Nanobody design against a Hymenobacter STAS/SEC14 protein

The target is a STAS/SEC14 domain-containing protein from Hymenobacter, possibly just one domain of it. The binder, a nanobody (VHH), sits on a site formed mostly by helices, with a strand alongside. Every structure and binding effect described here comes from computation rather than measurement.

Target sequence: MLEDTKHYFSNAVGSVLYVPGSFVYLHWTGEPLRTAELRALYIHARNLLLRYKLRRILADHRAMPAAFAPADLGWLLSEWFPNMVEKIPQVRYAALPNQHPERRLHTDEVVQALRRYAEVAIFEDIAPATAWLKAE

Starting nanobody: EVQLVESGGGVVQPGRSLRLSCAASGFAVSSGLMSWVRQAPGKGLEWIGDILRSGVIVYNPSLKSLVTISRDDSTNTLYLQMNSLRAEDTAIYYCAKALSNYRTSSYLWGKGTLVTVSS

Here is the predicted structure of the unmutated complex.
Amino acid sequence: MLEDTKHYFSNAVGSVLYVPGSFVYLHWTGEPLRTAELRALYIHARNLLLRYKLRRILADHRAMPAAFAPADLGWLLSEWFPNMVEKIPQVRYAALPNQHPERRLHTDEVVQALRRYAEVAIFEDIAPATAWLKAE
Amino acid sequence: EVQLVESGGGVVQPGRSLRLSCAASGFAVSSGLMSWVRQAPGKGLEWIGDILRSGVIVYNPSLKSLVTISRDDSTNTLYLQMNSLRAEDTAIYYCAKALSNYRTSSYLWGKGTLVTVSS
């Protein structure tokens, strides 16, 4: 389904890829989260968006091993997202939630917070998510 | 019963500070996302900020330097501290609790508390 992707950055906890002219794809390895590696993924994703003038993100959290620590969530919602949308108009954010339903407890409030900044939608599979991201 | 009651509003001089309270009953203030929102006369709703279950706080960037949100789980109360108030801060201030999952957005609203900044 994502056969046209190019690799941009990866570390122990995840990878950032992109479909040229279309969207950034972020996904997790399932390894335990560490702040430096987690934030590096988001920093590289933002740099990729800016460098190639993209405004669509597919965040694939299906393999995410745990919820973000409060400090990292705070950084994401108060620093990363606001700084990104200041430079990039009309961001679309599609999320695939954790594959384990019991790990989805924070998804609803994160999505509600993200909707302050971006058009946000939730999907169970990549195909409908990419269709929505690409729709005019 | 499930209820939000704002208090602490009133008439205040420009340059002063004011702390608003939001007392919750029927649920814990830490049970989900809660928000402060205001509506100035003749204007639409303006989002002030959110506090998540974890205690993570997200502010409207245009208001970030003017307000502080806090939560006291032991008294089940949400607070909004406002500093250096100006006439443009005159509004009805509401607290709200997110009720829906990630597919819809609906809120339980309080009745609001009026803040009038006037010399």

Numbering runs sequentially along each chain and follows no antibody scheme. At the start, the binder's CDR2 loop lays L52, V56 and V58 against a largely nonpolar patch that includes target P70, L73 and L77. Binder D50 forms a salt bridge with target R116, and binder R53 forms another with target E109. CDR3 reaches the target through Y102 and Y107. Each design below applies a swap to the best design so far and is compared with it.

1. What happens when S100F replaces a small CDR3 serine with an aromatic ring? Result: predicted affinity is about the same, and the swap is not kept. The serine only grazes target D108 and Q112, whereas phenylalanine rests against D108, V111 and I122. Binder N101 and T104 gain backbone hydrogen bonds to target R115, but binder Y102 loses its packing with T107 and D108, and binder V56 leaves G74. The gains and losses may cancel.

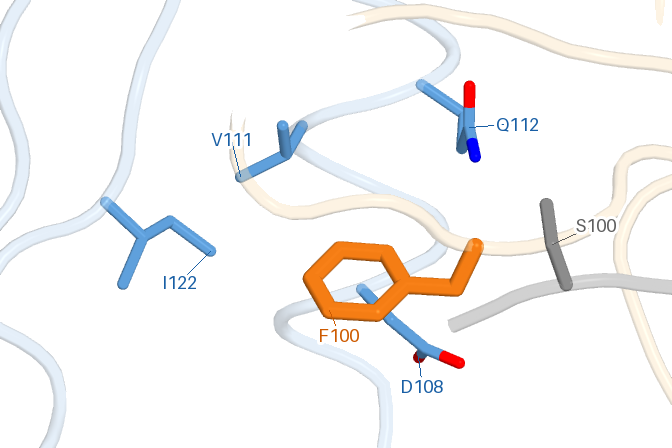
S100F is shown with the old side chain in gray, the new one in orange, and target D108, V111, Q112 and I122 in blue. The close-ups each come from a single predicted structure, whose polar contacts are dashed; only those that persist from model to model count as bonds in the text.

2. Does L33I, an exchange of isomers in CDR1, make a difference? Result: predicted affinity falls sharply, so leucine stays. Leucine lies against target E109, while the isoleucine design cannot be placed reliably on the target. Branching nearer the backbone may fit poorly here, but there are no dependable contacts to confirm that.

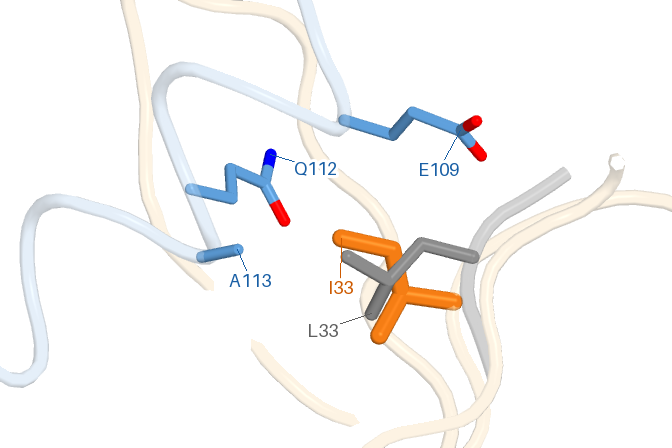
L33I is shown with target E109, Q112 and A113.

3. How does Y102R, which adds a positive charge to CDR3, fare? Result: predicted binding hardly changes, and tyrosine is retained. Tyrosine touches target T107, D108, V111 and I122. Of that packing, arginine keeps only I122, but it adds a backbone hydrogen bond to that residue and a salt bridge with target E124. It also comes close to the like charge of target R104, and binder R53 loses its salt bridge, which may offset the benefits.

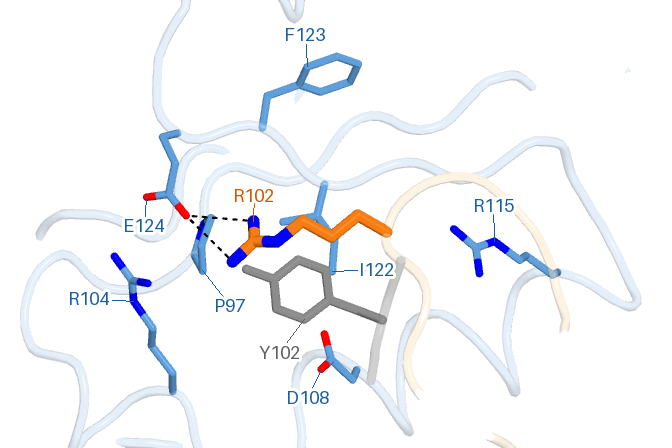
Y102R appears among target residues including R104, D108, R115, I122 and E124.

4. What does R53L do by making a charged CDR2 position nonpolar? Result: it is predicted to diminish binding and is dropped. Arginine pairs with target E109 and hydrogen-bonds to H106 and the backbone of L105. Leucine keeps the backbone hydrogen bond to E109 and leans on H106, but its side chain cannot make polar bonds, which probably explains the decline.

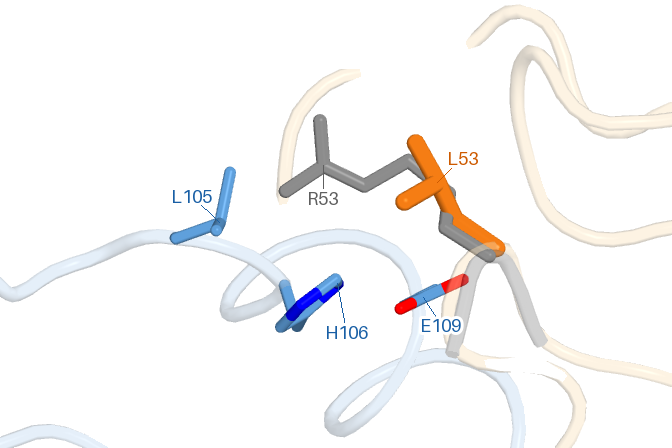
R53L is drawn beside target L105, H106 and E109.

5. What follows when Y102F removes the hydroxyl from this CDR3 ring? Result: predicted affinity falls, and tyrosine stays. Phenylalanine still meets target T107, D108 and I122 and keeps the backbone hydrogen bond to R115, but it no longer reaches V111. Arginine also loses V111, so the difference may be that phenylalanine offers nothing in return.

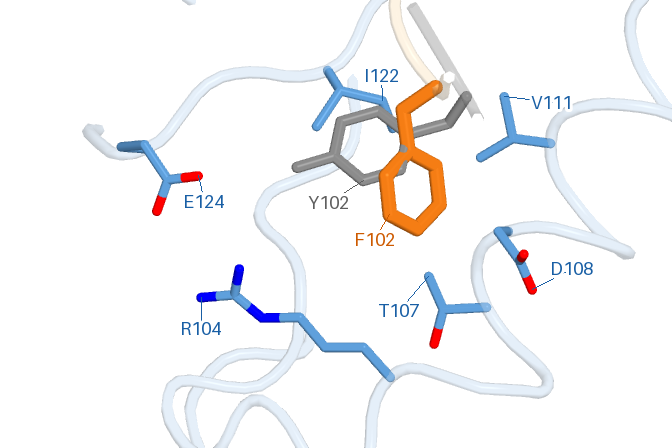
Y102F is shown with target residues including T107, D108, V111 and I122.

6. How does the smaller, more polar ring of Y59H affect CDR2? Result: predicted affinity holds roughly steady, and the swap is set aside. Either ring merely brushes target Y117, so the position seems to contribute little.

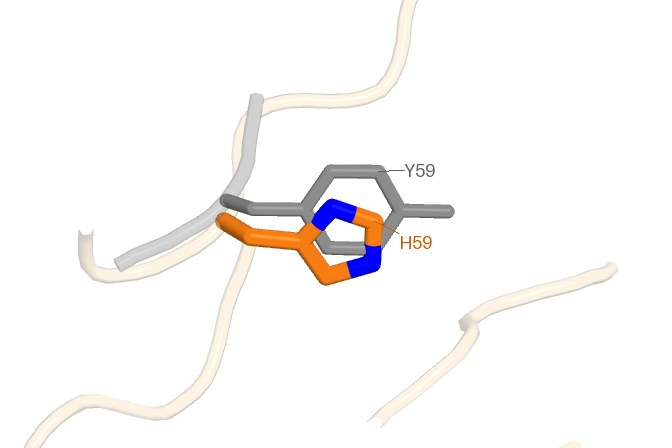
Y59H is shown alone, with no target residue near enough to draw.

7. What comes of S35R, which puts a long, positive side chain in CDR1? Result: it is predicted to diminish binding greatly, so serine remains. Serine hydrogen-bonds to target R116, and the arginine design yields no trustworthy complex. Crowding and repulsion between the two arginines are plausible causes.

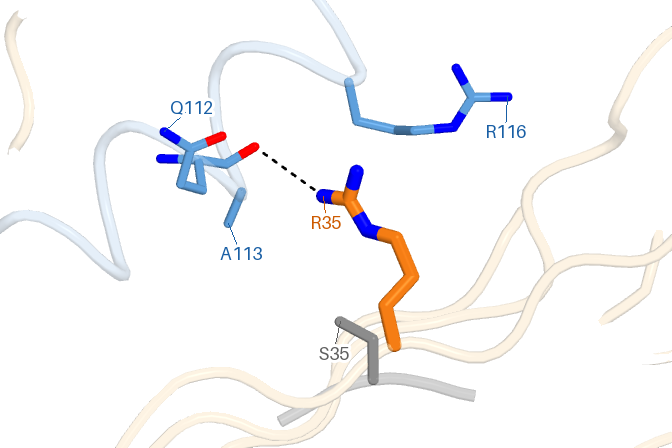
S35R appears with target Q112, A113 and R116.

8. Does it matter if S54L adds nonpolar bulk to CDR2? Result: predicted binding is essentially unchanged, and serine stays. Serine touches target P70, while leucine touches H106 instead, apparently an even trade.

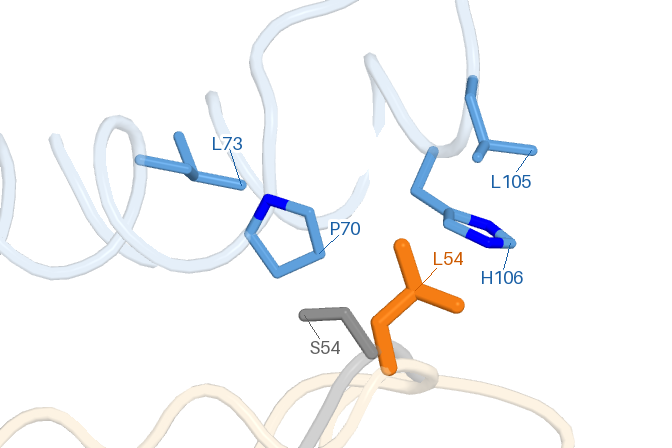
S54L is drawn with target P70, L73, L105 and H106.

9. What about S54K, a positive charge at the same position? Result: predicted affinity stays about level, and the starting nanobody remains the best design so far. Lysine gives up target P70 and finds no lasting partner, while contacts elsewhere shift in both directions. The P70 contact at this position therefore looks dispensable.

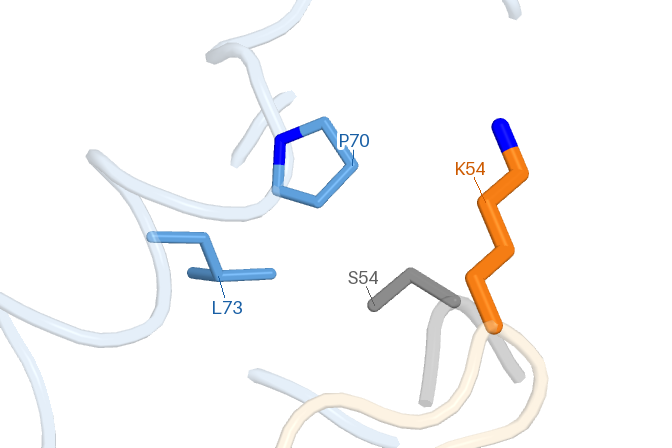
S54K is shown near target P70 and L73.

10. What happens when Y107D replaces a CDR3 ring with a short acidic side chain? Result: predicted affinity rises sharply, and this becomes the best design so far. Tyrosine's hydrogen bond to target R116 gives way to a salt bridge with R115. A negative charge probably suits these adjacent arginines better than a neutral ring does. Packing shifts too, as binder L33 gains target Q112 and A113 and binder L52 gains target L77, although CDR2 loses its hydrogen bonds to H106 and S78 and its contact with G74.

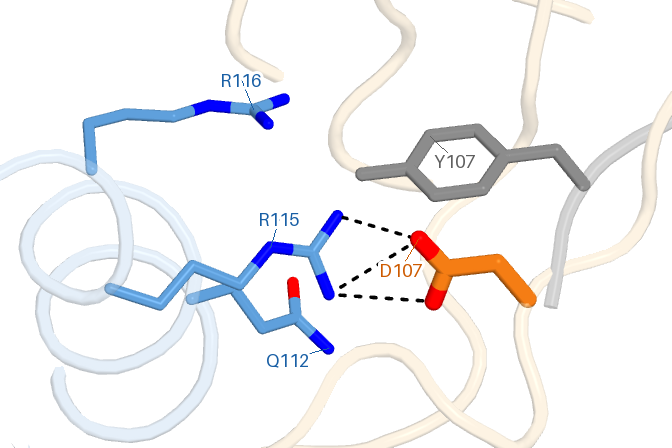
Y107D appears beside target Q112, R115 and R116.

11. With Y107D in place, how does S105P, a proline in CDR3, fare? Result: it is predicted to boost binding and is carried forward. Serine has no stable contact, whereas the proline ring nestles against target Q112, R115 and V120. Binder R103 now makes a backbone-to-backbone hydrogen bond with I122 in the target strand and touches F123, though binder N101 loses a hydrogen bond to Q112. Proline restricts the backbone, so it may steady the loop as well as fill space.

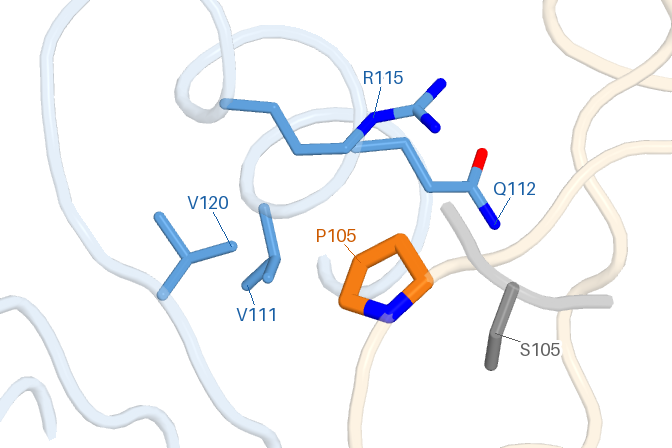
S105P is shown in superimposed binders with target V111, Q112, R115 and V120.

12. What does R53Y, an aromatic swap in CDR2, do to Y107D+S105P? Result: predicted affinity falls, so arginine is kept. In the best design so far, its salt bridge is with target E102. Tyrosine preserves the packing against L105 and E109 and the backbone hydrogen bond to E109, but loses the charge pair. Together with R53L, this suggests that positive charge matters here.

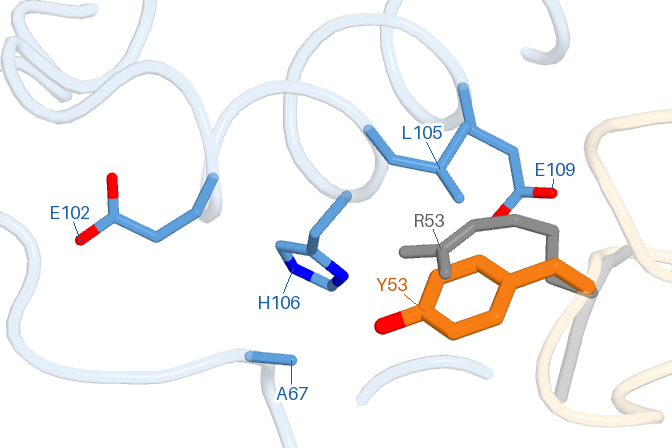
R53Y is drawn with target A67, E102, L105, H106 and E109.

13. How does L33R fare, placing a positive CDR1 side chain near target E109? Result: predicted affinity falls steeply, and the swap is discarded. Leucine fits against target E109, Q112 and A113, while no reliable arrangement emerges for arginine. Since isoleucine also does badly, the position seems to depend on leucine's particular shape.

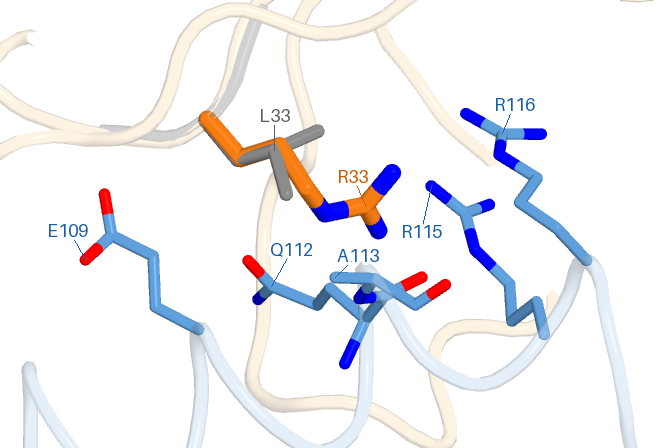
L33R is shown in superimposed binders with target E109, Q112, A113, R115 and R116.

14. What is the effect of L52V, which shortens a CDR2 side chain by one carbon? Result: it is predicted to diminish binding severely, so leucine stays. Leucine spans target L73, L77 and E109, but valine reaches only E109, and binder R53 loses its salt bridge with E102. Valine appears too short to cover the nonpolar patch.

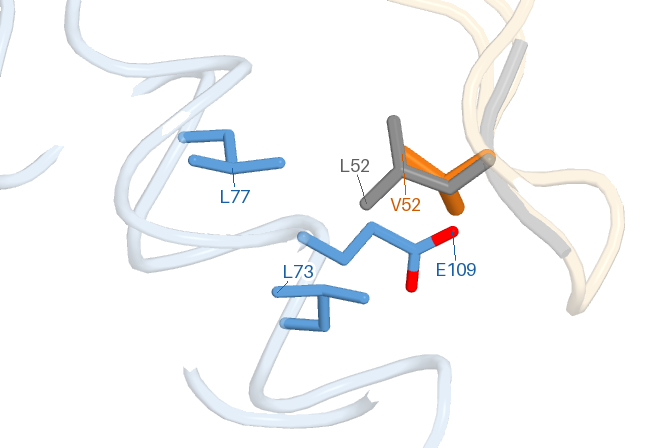
L52V appears with target L73, L77 and E109.

15. What does S100F do in a CDR3 that carries Y107D+S105P? Result: predicted affinity rises, and the swap is kept. Where serine only skims target D108 and Q112, phenylalanine presses against both, along with V111 and I122. Binder L99 gains a backbone hydrogen bond to Q112, and binder T104 and P105 gain packing with A121 and V111, respectively. Unlike in design 1, no contacts are lost elsewhere, perhaps because the altered loop accommodates the ring better. A swap that is neutral in one setting can be worth revisiting in another.

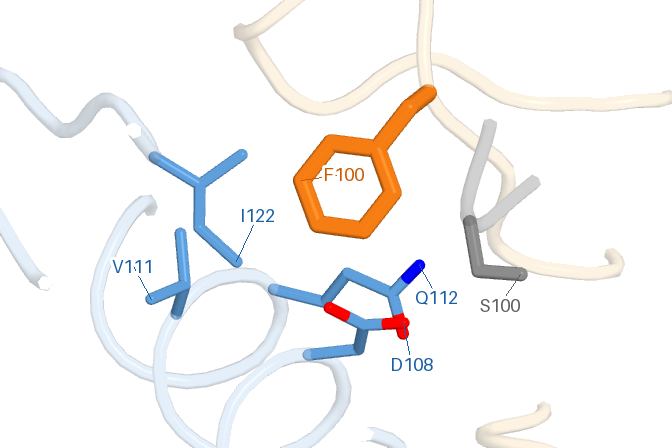
S100F is shown in superimposed binders with target D108, V111, Q112 and I122.

The best design overall is S100F+S105P+Y107D. Its predicted affinity is far above that of the starting nanobody, and its interface is modelled with confidence.

Final nanobody: EVQLVESGGGVVQPGRSLRLSCAASGFAVSSGLMSWVRQAPGKGLEWIGDILRSGVIVYNPSLKSLVTISRDDSTNTLYLQMNSLRAEDTAIYYCAKALFNYRTPSDLWGKGTLVTVSS

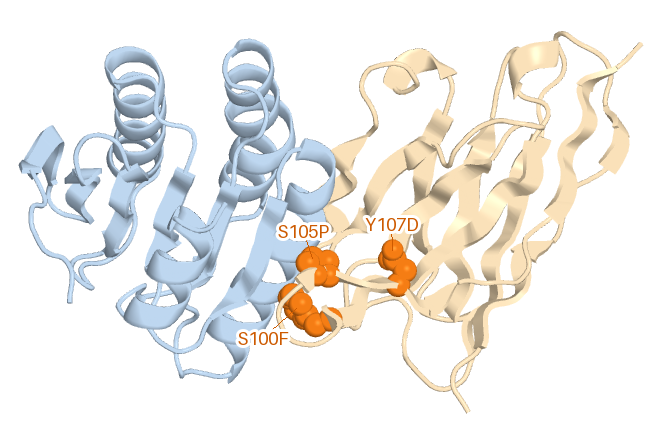
The whole final complex shows the target in pale blue and the binder in pale orange, with the side chains of S100F+S105P+Y107D as orange spheres.

So what does this target want from a binder? The predictions favor matching its charges. Binder D107 pairs with target R115, while binder D50, helped by the small polar S35 and the framework ring of W47, holds target R116. Binder R53 supplies a positive charge for target E109 or E102.

They also favor well-fitted nonpolar side chains: leucine at binder position 33 against target Q112 and A113, and leucine at 52 reaching target L73 and L77. In CDR3, alongside D107, they favor proline at 105 and then phenylalanine at 100, which together cover the surface from target V111 and Q112 to the strand residues V120 and I122.

Binder positions 54 and 59 tolerate the swaps tried without predicted gain, and in the starting nanobody position 102 accepts arginine better than phenylalanine. The predictions argue against replacing binder R53 with an uncharged residue, and most strongly against reshaping L33, shortening L52, or putting arginine at 33 or 35.